Side-chain swaps in an antibody Fv directed at a DprA winged helix domain

The target was a DprA winged helix domain-containing protein from Halogranum.

Target sequence: MRNSRTPLSASAEEALDLLRPEIEATSTGLSRSTAESRLADREFTADDAAAVLTELLQKGYLYEVDGLLRLP

Starting Fv, numbered sequentially along each chain: VH: QVQLQESGPGLVKPSETLSLTCAVSGYSINGNPPWGWIRQPPGKGLEWIGSIINSGFTYYNPSLKSRVTISVDTSKNQFSLKLSSVTAADTAVYYCAGEIGSVKGLSNWGQGTLVTVSS VL: QSVLTQPPSVSAAPGQKVTISCSGSSSNIGRRGVSWYQQLPGTAPKKLIYDNSKRLSGIPDRFSGSKSGTSATLGITGLQTGDEADYYCGTQDSDQGEVFGGGTKLEIK

The predicted pose of the binder on its target:
């Protein structure tokens, strides 16, 4: 962990671990809709996927540029 | 297009706080990309100091983190660096930079400003 | 000590080619894209390459980048005297944040 950040819920931590490799592999970042689709593939409901992405953004574990999710 | 410009005192006394501002033009700092500070001691390499995203979260080089504060003033489209308790080892050219648009990583750098720490 | 290791210098004649290496680890180059910067004497760093191999707009194709495992390479062909500069690799590290190599001075005969 680079710096102190507010701890994630268990589901948000799982979501981050699932998304990290794909976000790292993309040239420009991962769209929010693609991220939600990947989480849905791993048993997140639509509501839970949206909630965990919102948590990740609000707590600074992800950021967004031009609609694309990136890792700090 | 997008320009970043550092400003602040070029001379700082030991034990005082180094304070710099980066003005961003041609791009809204509200865009949530990371905004960062990098320094380069004369004749030496580049050292990342830290970055901030528009949500206010900061990431600092662990070796400097106890002395560094980076902040954003969205109303002025600026971000700032404060480095406390400076010594001669903090003498360097200081650059601000941003991750802008589709180019990942620090793509847009300022011209740099020399800060000398001396009595 | 730089997190990423570069040779301190390389040299070649005008018109020839050179490669500059950047060695890291699984916590940085092994998982994140590598950027390359040129710093001409007395100037700010200029990003040449991002995401391992993508050139920024206006960078000629004689500059190229690649990555294999935990190492990255900058290639420069058709060397010109104006290429004499310091070259840095950079990436993100899982623990250290943004990290740079120590820099490589390119000397042209």
């Amino acid at each position: 962990m680079r710096n102190s950040r507010t701890p994630l819920s268990a589901s948000a931590e799982e979501a981050l671990d699932l998304l990290r490799p794909e976000i790292e592999a993309t040239s420009t970042g991962l769209s929010r809709s693609t991220a939600e689709s990947r989480l849905a593939d791993r048993e997140f409901t639509a509501d839970d996927a949206a909630a965990v992405l919102t948590e990740l953004l609000q707590k600074g574990y992800l950021y967004e540029v031009d609609g694309l999710l990136r890792l700090p | 297009q997008v320009q970043l410009q550092e400003s602040g005192p070029g001379l700082v006394k030991p034990s005082e706080t180094l304070s710099l501002t980066c003005a961003v033009s041609g791009y809204s700092i509200n865009g949530n990309p990371p905004w960062g500070w990098i320094r380069q001691p004369p004749g030496k390499g580049l050292e990342w100091i830290g970055s901030i995203i528009n949500s206010g979260f900061t990431y600092y080089n662990p070796s400097l983190k106890s002395r560094v504060t980076i902040s954003v003033d969205t109303s002025k489209n600026q971000f700032s660096l404060k480095l406390s308790s400076v010594t001669a080892a903090d003498t360097a050219v200081y650059y601000c930079a941003g991750e802008i648009g589709s180019v990942k990583g620090l793509s847009n750098w300022g011209q740099g400003t020399l800060v000398t720490v001396s009595s | 000590q730089s997190v990423l290791t570069q040779p301190p210098s390389v040299s070649a004649a005008p018109g020839q080619k050179v490669t500059i290496s950047c060695s890291g680890s699984s916590s940085n180059i092994g998982r994140r894209g590598v950027s390359w910067y040129q710093q001409l004497p007395g100037t700010a760093p200029k990003k040449l390459i991002y995401d391992n191999s993508k050139r920024l707009s206006g960078i000629p194709d004689r500059f190229s980048g690649s990555k294999s495992g935990t190492s990255a390479t900058l290639g420069i062909t058709g060397l010109q005297t104006g290429d004499e500069a310091d070259y840095y690799c950079g990436t993100q590290d899982s623990d250290q944040g943004e990290v740079f190599g120590g820099g490589t001075k390119l000397e042209i005969k």

Every structure and binding effect described here was predicted by computation, and none was measured.

1. The first design combined heavy-chain P33K and E99V. P33, in CDR-H1, had grazed target Y63 and V65; E99, in CDR-H3, had hydrogen-bonded to Y63 and formed a salt bridge with target R70. Taken together, the swaps were predicted to bind far less tightly than the starting Fv, which remained the current lead. No reliable pose emerged. Valine could replace neither polar bond, although the lysine may also have contributed.

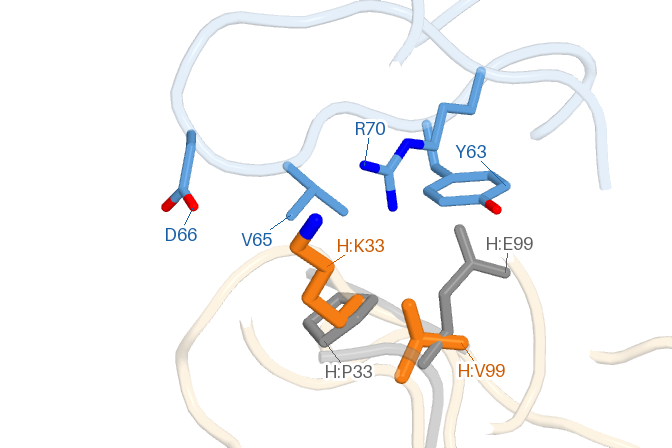
Heavy-chain P33K and E99V laid onto the starting pose near target Y63, V65 and R70, with old side chains gray, new ones orange and target residues blue. Here and below, any dashes link polar atoms that lie close in one sampled model; the description keeps to bonds found in a majority of the models.

2. Heavy-chain V103G removed a CDR-H3 side chain that had only brushed target R70. By the model's reckoning, this design was a far stronger binder, and it became the current lead. The pose shifted: G103 lay near target S27, T28 and R70, and heavy-chain S102 gained a hydrogen bond to R70, while heavy-chain E99 and K104 lost theirs to target Y63 and T26. Glycine's small size and flexibility probably let the loop settle more comfortably.

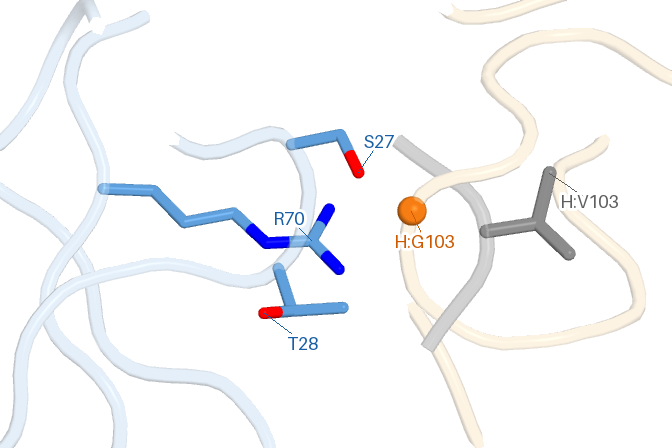
Heavy-chain V103G beside target S27, T28 and R70.

3. Heavy-chain Y59W was paired with E99L. Y59, in CDR-H2, had hydrogen-bonded to the backbone of target G60 and rested against P72, while E99 had paired with target R70. The computation gave much weaker binding, and both swaps were dropped. The complex could not be placed with confidence. Losing the tyrosine hydroxyl, the carboxylate or both could account for this.

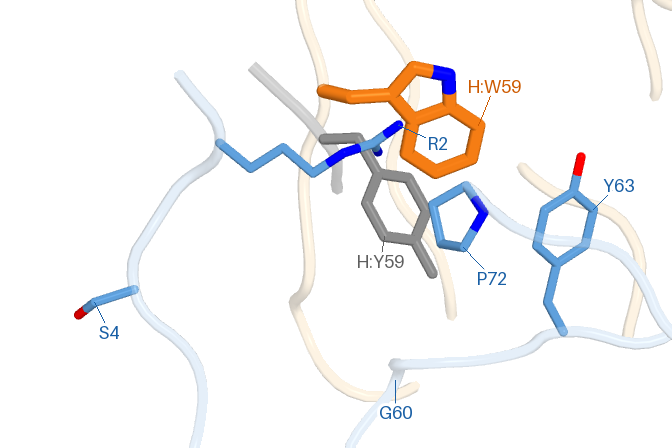
Heavy-chain Y59W near target G60, Y63 and P72.

4. Heavy-chain I100F accompanied light-chain Q92R. I100, in CDR-H3, had made no stable contact, and Q92, in CDR-L3, had skimmed target L71 and P72. With both swaps, recognition was expected to deteriorate sharply, so the current lead stood. R92 hydrogen-bonded to the backbone of L71 and P72, whereas F100 made no lasting contact. These apparently useful bonds left the decline unexplained.

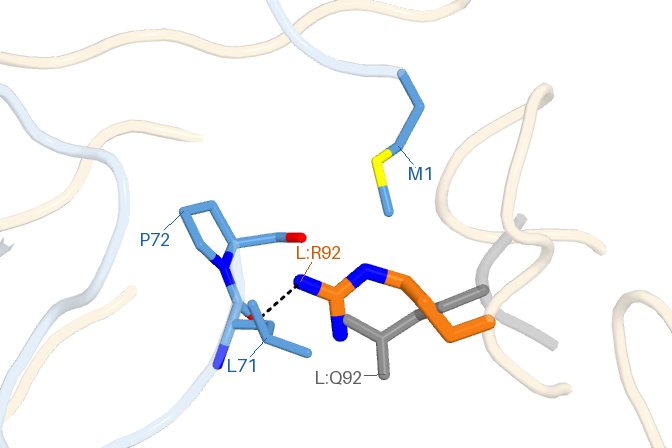
Light-chain Q92R near target M1, L71 and P72.

5. Heavy-chain I100F was next made by itself, again replacing an isoleucine without a stable target contact. Taken alone, it was predicted to bind far less tightly than the current lead and was set aside. The pose moved, separating heavy-chain F57 from target Q58 and breaking the bond between heavy-chain S102 and target R70. The ring probably acted indirectly, through this loop's conformation, and could have accounted for the previous result.

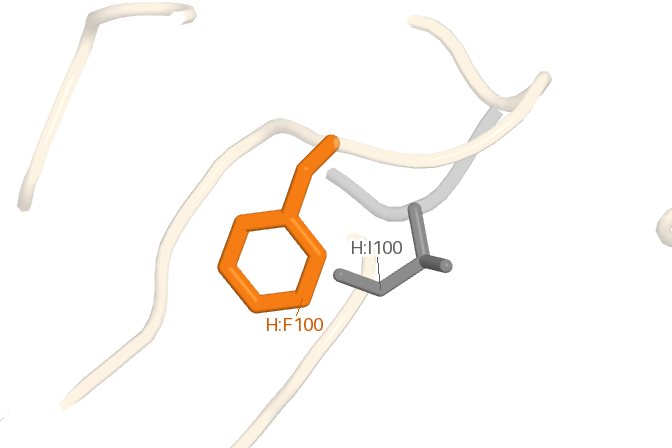
Heavy-chain I100F, with no target residue close enough to be drawn.

6. Light-chain R32Y and Q92W introduced aromatic rings where R32, in CDR-L1, had lain against target E24 and Q92 had grazed target L71 and P72. The model judged this design a far weaker binder, and it was discarded. It yielded no dependable pose. Removing a positive charge beside E24 was a plausible cause, but so was crowding by the tryptophan.

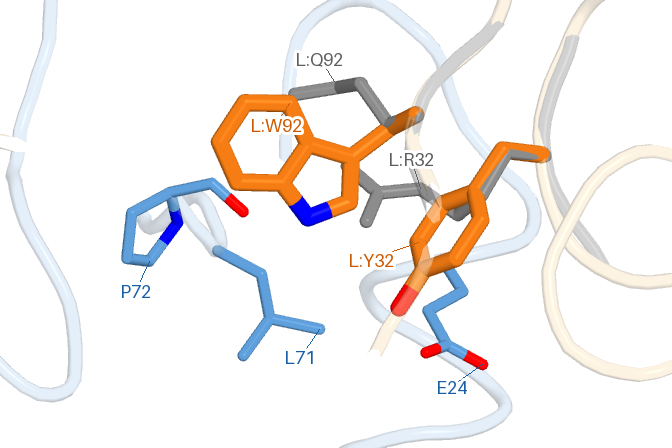
Light-chain R32Y and Q92W laid onto the earlier pose near target E24, L71 and P72.

7. Heavy-chain K104F was combined with light-chain Q92R. K104, in CDR-H3, had no persistent contact in the current lead, and Q92 lay at the edge of target L71 and P72. Tighter binding was computed for the pair, which was carried forward. F104 packed against target S27, and their backbones hydrogen-bonded. R92 reached target Y63 and the L71 backbone with hydrogen bonds and lay against P72. Heavy-chain E99 regained Y63, and the heavy-chain G103 backbone replaced S102 in bonding to target R70. Arginine's reach and the ring's packing surface both seemed suitable, but neither swap was isolated.

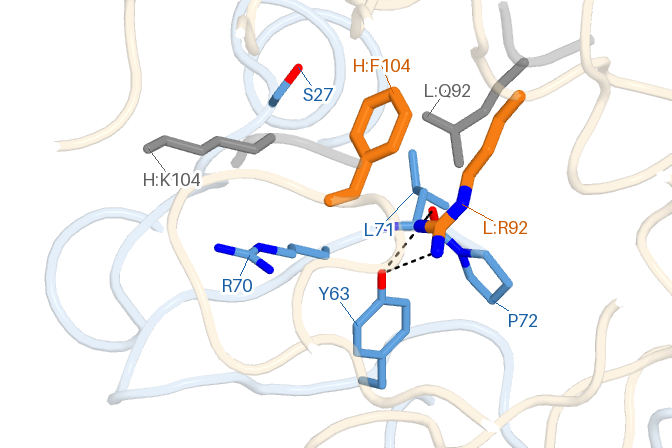
Heavy-chain K104F and light-chain Q92R among target S27, Y63, R70, L71 and P72.

8. Heavy-chain P33N replaced a proline that lightly touched target E64 and V65. Recognition was expected to continue essentially unaltered, and the proline stayed. N33 packed against V65 without adding a hydrogen bond, suggesting that this peripheral position tolerated a small polar residue but gained little from it.

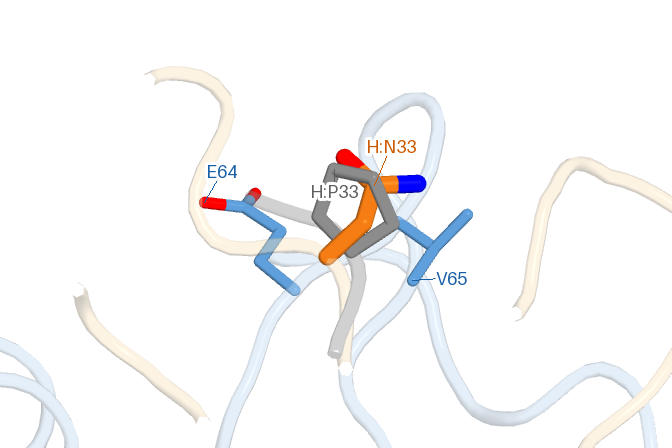
Heavy-chain P33N beside target E64 and V65.

9. Heavy-chain P33V was joined by light-chain R32K. P33 bordered target E64 and V65, while R32 packed against target E24 and hydrogen-bonded to the L71 backbone. Together, the swaps were predicted to bind much less tightly than the current lead, and neither was kept. No credible pose was obtained. Since position 33 had tolerated asparagine, the lost arginine was the likelier cause, though valine was not tested separately.

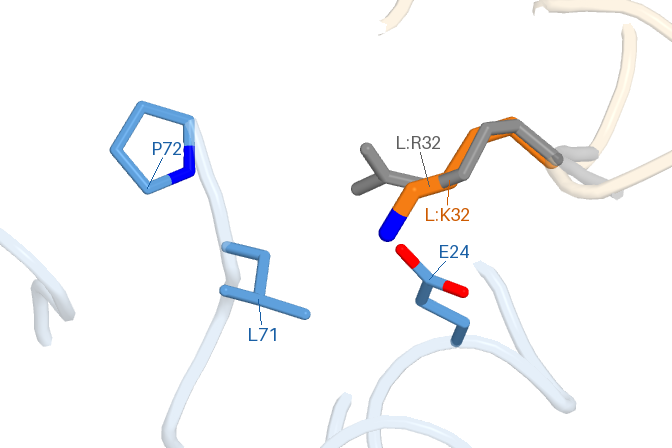
Light-chain R32K laid onto the earlier pose near target E24, L71 and P72.

10. Heavy-chain T58P altered a CDR-H2 residue in glancing contact with target M1, R2 and N3. By the model's reckoning, it was about as good a binder as the current lead, which was retained. P58 made no steady contact; heavy-chain F57 gained target Q58 as heavy-chain Y60 lost target R2. The threonine apparently contributed little.

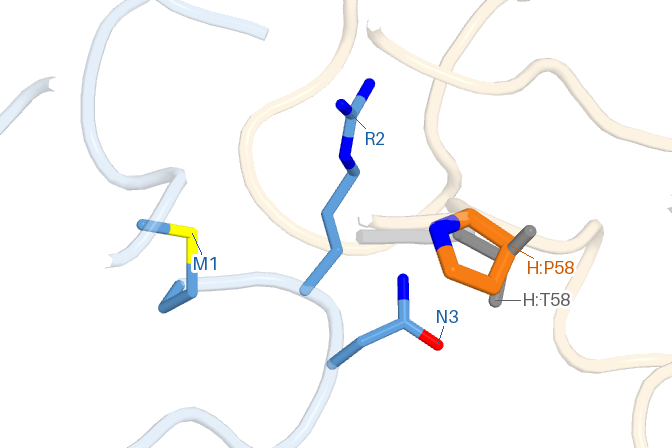
Heavy-chain T58P near target M1, R2 and N3.

11. Heavy-chain F57Y added a hydroxyl to the CDR-H2 ring resting on target N3, R5, K59 and G60. Computed binding was about the same, and the swap was not adopted. Y57 still packed against R5 and G60, though heavy-chain Y59 lost its bond to the G60 backbone. Either ring seemed adequate here.

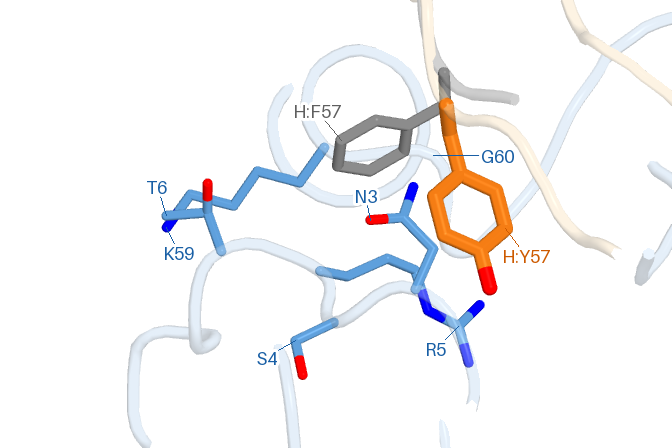
Heavy-chain F57Y near target N3, R5, K59 and G60.

12. Light-chain Y50K replaced a framework tyrosine that brushed target T28. Recognition was expected to deteriorate, so the tyrosine remained. K50 found no stable partner, light-chain D51 lost its packing on target T26, and heavy-chain Y60 lost target R2. The ring may have supported this edge of the interface better than a flexible, charged side chain could.

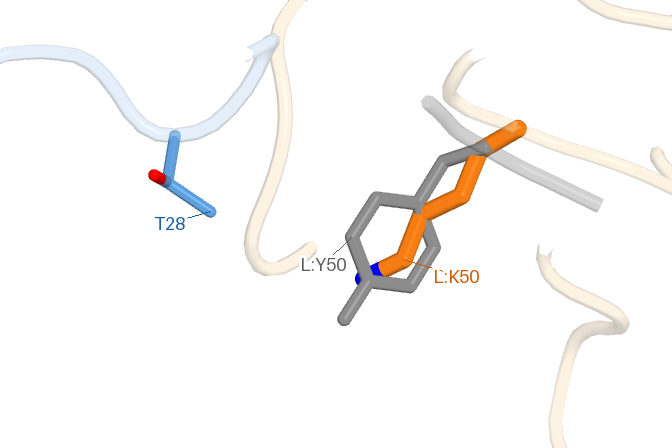
Light-chain Y50K near target T28.

13. Light-chain R32K was then made singly, changing the residue that spanned target E24 and the L71 backbone. Taken alone, it was predicted to bind far less tightly and was rejected. K32 scarcely reached either partner, and heavy-chain Y59 lost its bond to target G60. Positive charge thus seemed insufficient without arginine's length and broad, hydrogen-bonding guanidinium group.

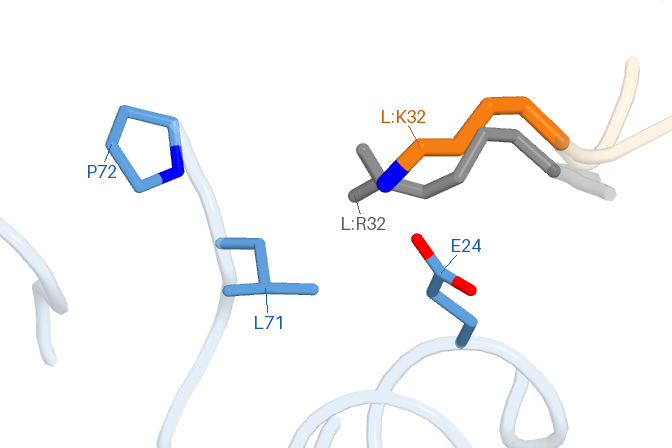
Light-chain R32K near target E24, L71 and P72.

14. Heavy-chain T58V was paired with F104M. T58 had grazed the target's N-terminus, while F104 had held target S27 through packing and a backbone hydrogen bond. The model rated this design a far weaker binder, leaving the current lead unchanged. Neither new residue kept a stable contact; heavy-chain E99 lost target Y63, and heavy-chain G103 lost target R70. Because position 58 had tolerated proline, loss of the rigid ring was the more probable cause, although the swaps were not separated.

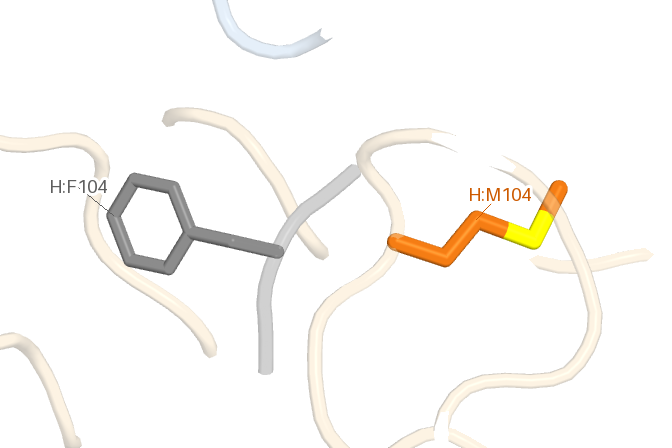
Heavy-chain F104M, with the earlier binder laid onto the new pose and no target residue close enough to be drawn.

15. Light-chain R32H placed an imidazole where arginine had contacted target E24 and L71. Much weaker binding was computed, and the arginine was kept. The design had no trustworthy pose. Histidine, shorter and mostly uncharged, presumably could not span those partners, consistent with the other replacements here.

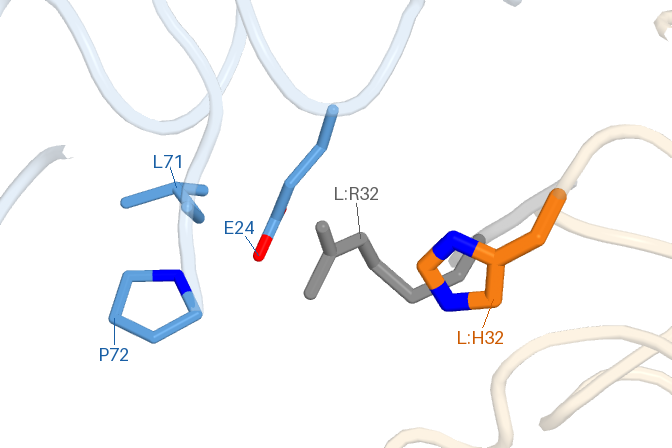
Light-chain R32H near target E24, L71 and P72.

16. Heavy-chain I100F and L106M were combined in CDR-H3. I100 now lightly touched target D66, and L106 had no stable contact. With both swaps, recognition was expected to improve, and the design became the current lead. The F100 backbone hydrogen-bonded to target R70, while M106 made no lasting contact. Heavy-chain F57 gained target Q58 and lost R5. The contrast with design 5 suggested that F100 depended on its surroundings, whether M106 or the swaps from design 7; M106 might also have supplied the gain itself.

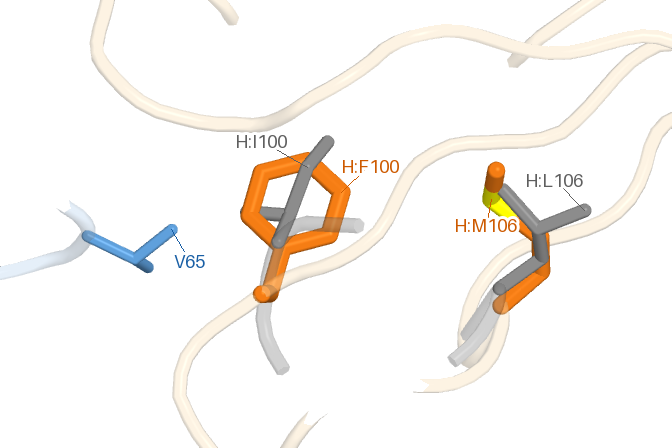
Heavy-chain I100F and L106M, with target V65 drawn.

Design 16 was the best overall, carrying heavy-chain I100F, V103G, K104F and L106M with light-chain Q92R. Its interface was modelled with confidence, and its predicted binding far exceeded that of the starting Fv.

Final sequence: VH: QVQLQESGPGLVKPSETLSLTCAVSGYSINGNPPWGWIRQPPGKGLEWIGSIINSGFTYYNPSLKSRVTISVDTSKNQFSLKLSSVTAADTAVYYCAGEFGSGFGMSNWGQGTLVTVSS VL: QSVLTQPPSVSAAPGQKVTISCSGSSSNIGRRGVSWYQQLPGTAPKKLIYDNSKRLSGIPDRFSGSKSGTSATLGITGLQTGDEADYYCGTRDSDQGEVFGGGTKLEIK

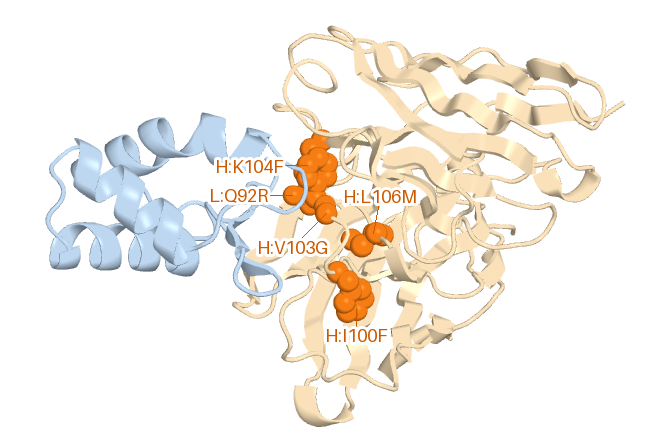
The final complex, with the target pale blue, the binder pale orange and side chains differing from the start shown as orange spheres.

The predictions favored a binder that met target Y63 and R70 with a carboxylate at heavy-chain 99, and R70 with backbone hydrogen bonds from CDR-H3. Glycine at heavy-chain 103 gave the only gain traceable to a single swap. Target E24 and the L71 backbone called for arginine at light-chain 32, while arginine at light-chain 92 engaged target Y63, L71 and P72. Aromatic residues completed the modelled interface: heavy-chain F104 on target S27, light-chain Y50 on target T28, and heavy-chain F57 and Y59 around target G60. Heavy-chain positions 33, 57 and 58 tolerated asparagine, tyrosine and proline, respectively, without benefit.

The predictions most clearly disfavored replacing light-chain R32, even with lysine, and also argued against lysine at light-chain 50. Hydrophobic replacements of heavy-chain E99, tryptophan at heavy-chain 59 or light-chain 92, and methionine at heavy-chain 104 appeared unfavorable, though only in paired swaps. Phenylalanine at heavy-chain 100 was favored only alongside the other final swaps.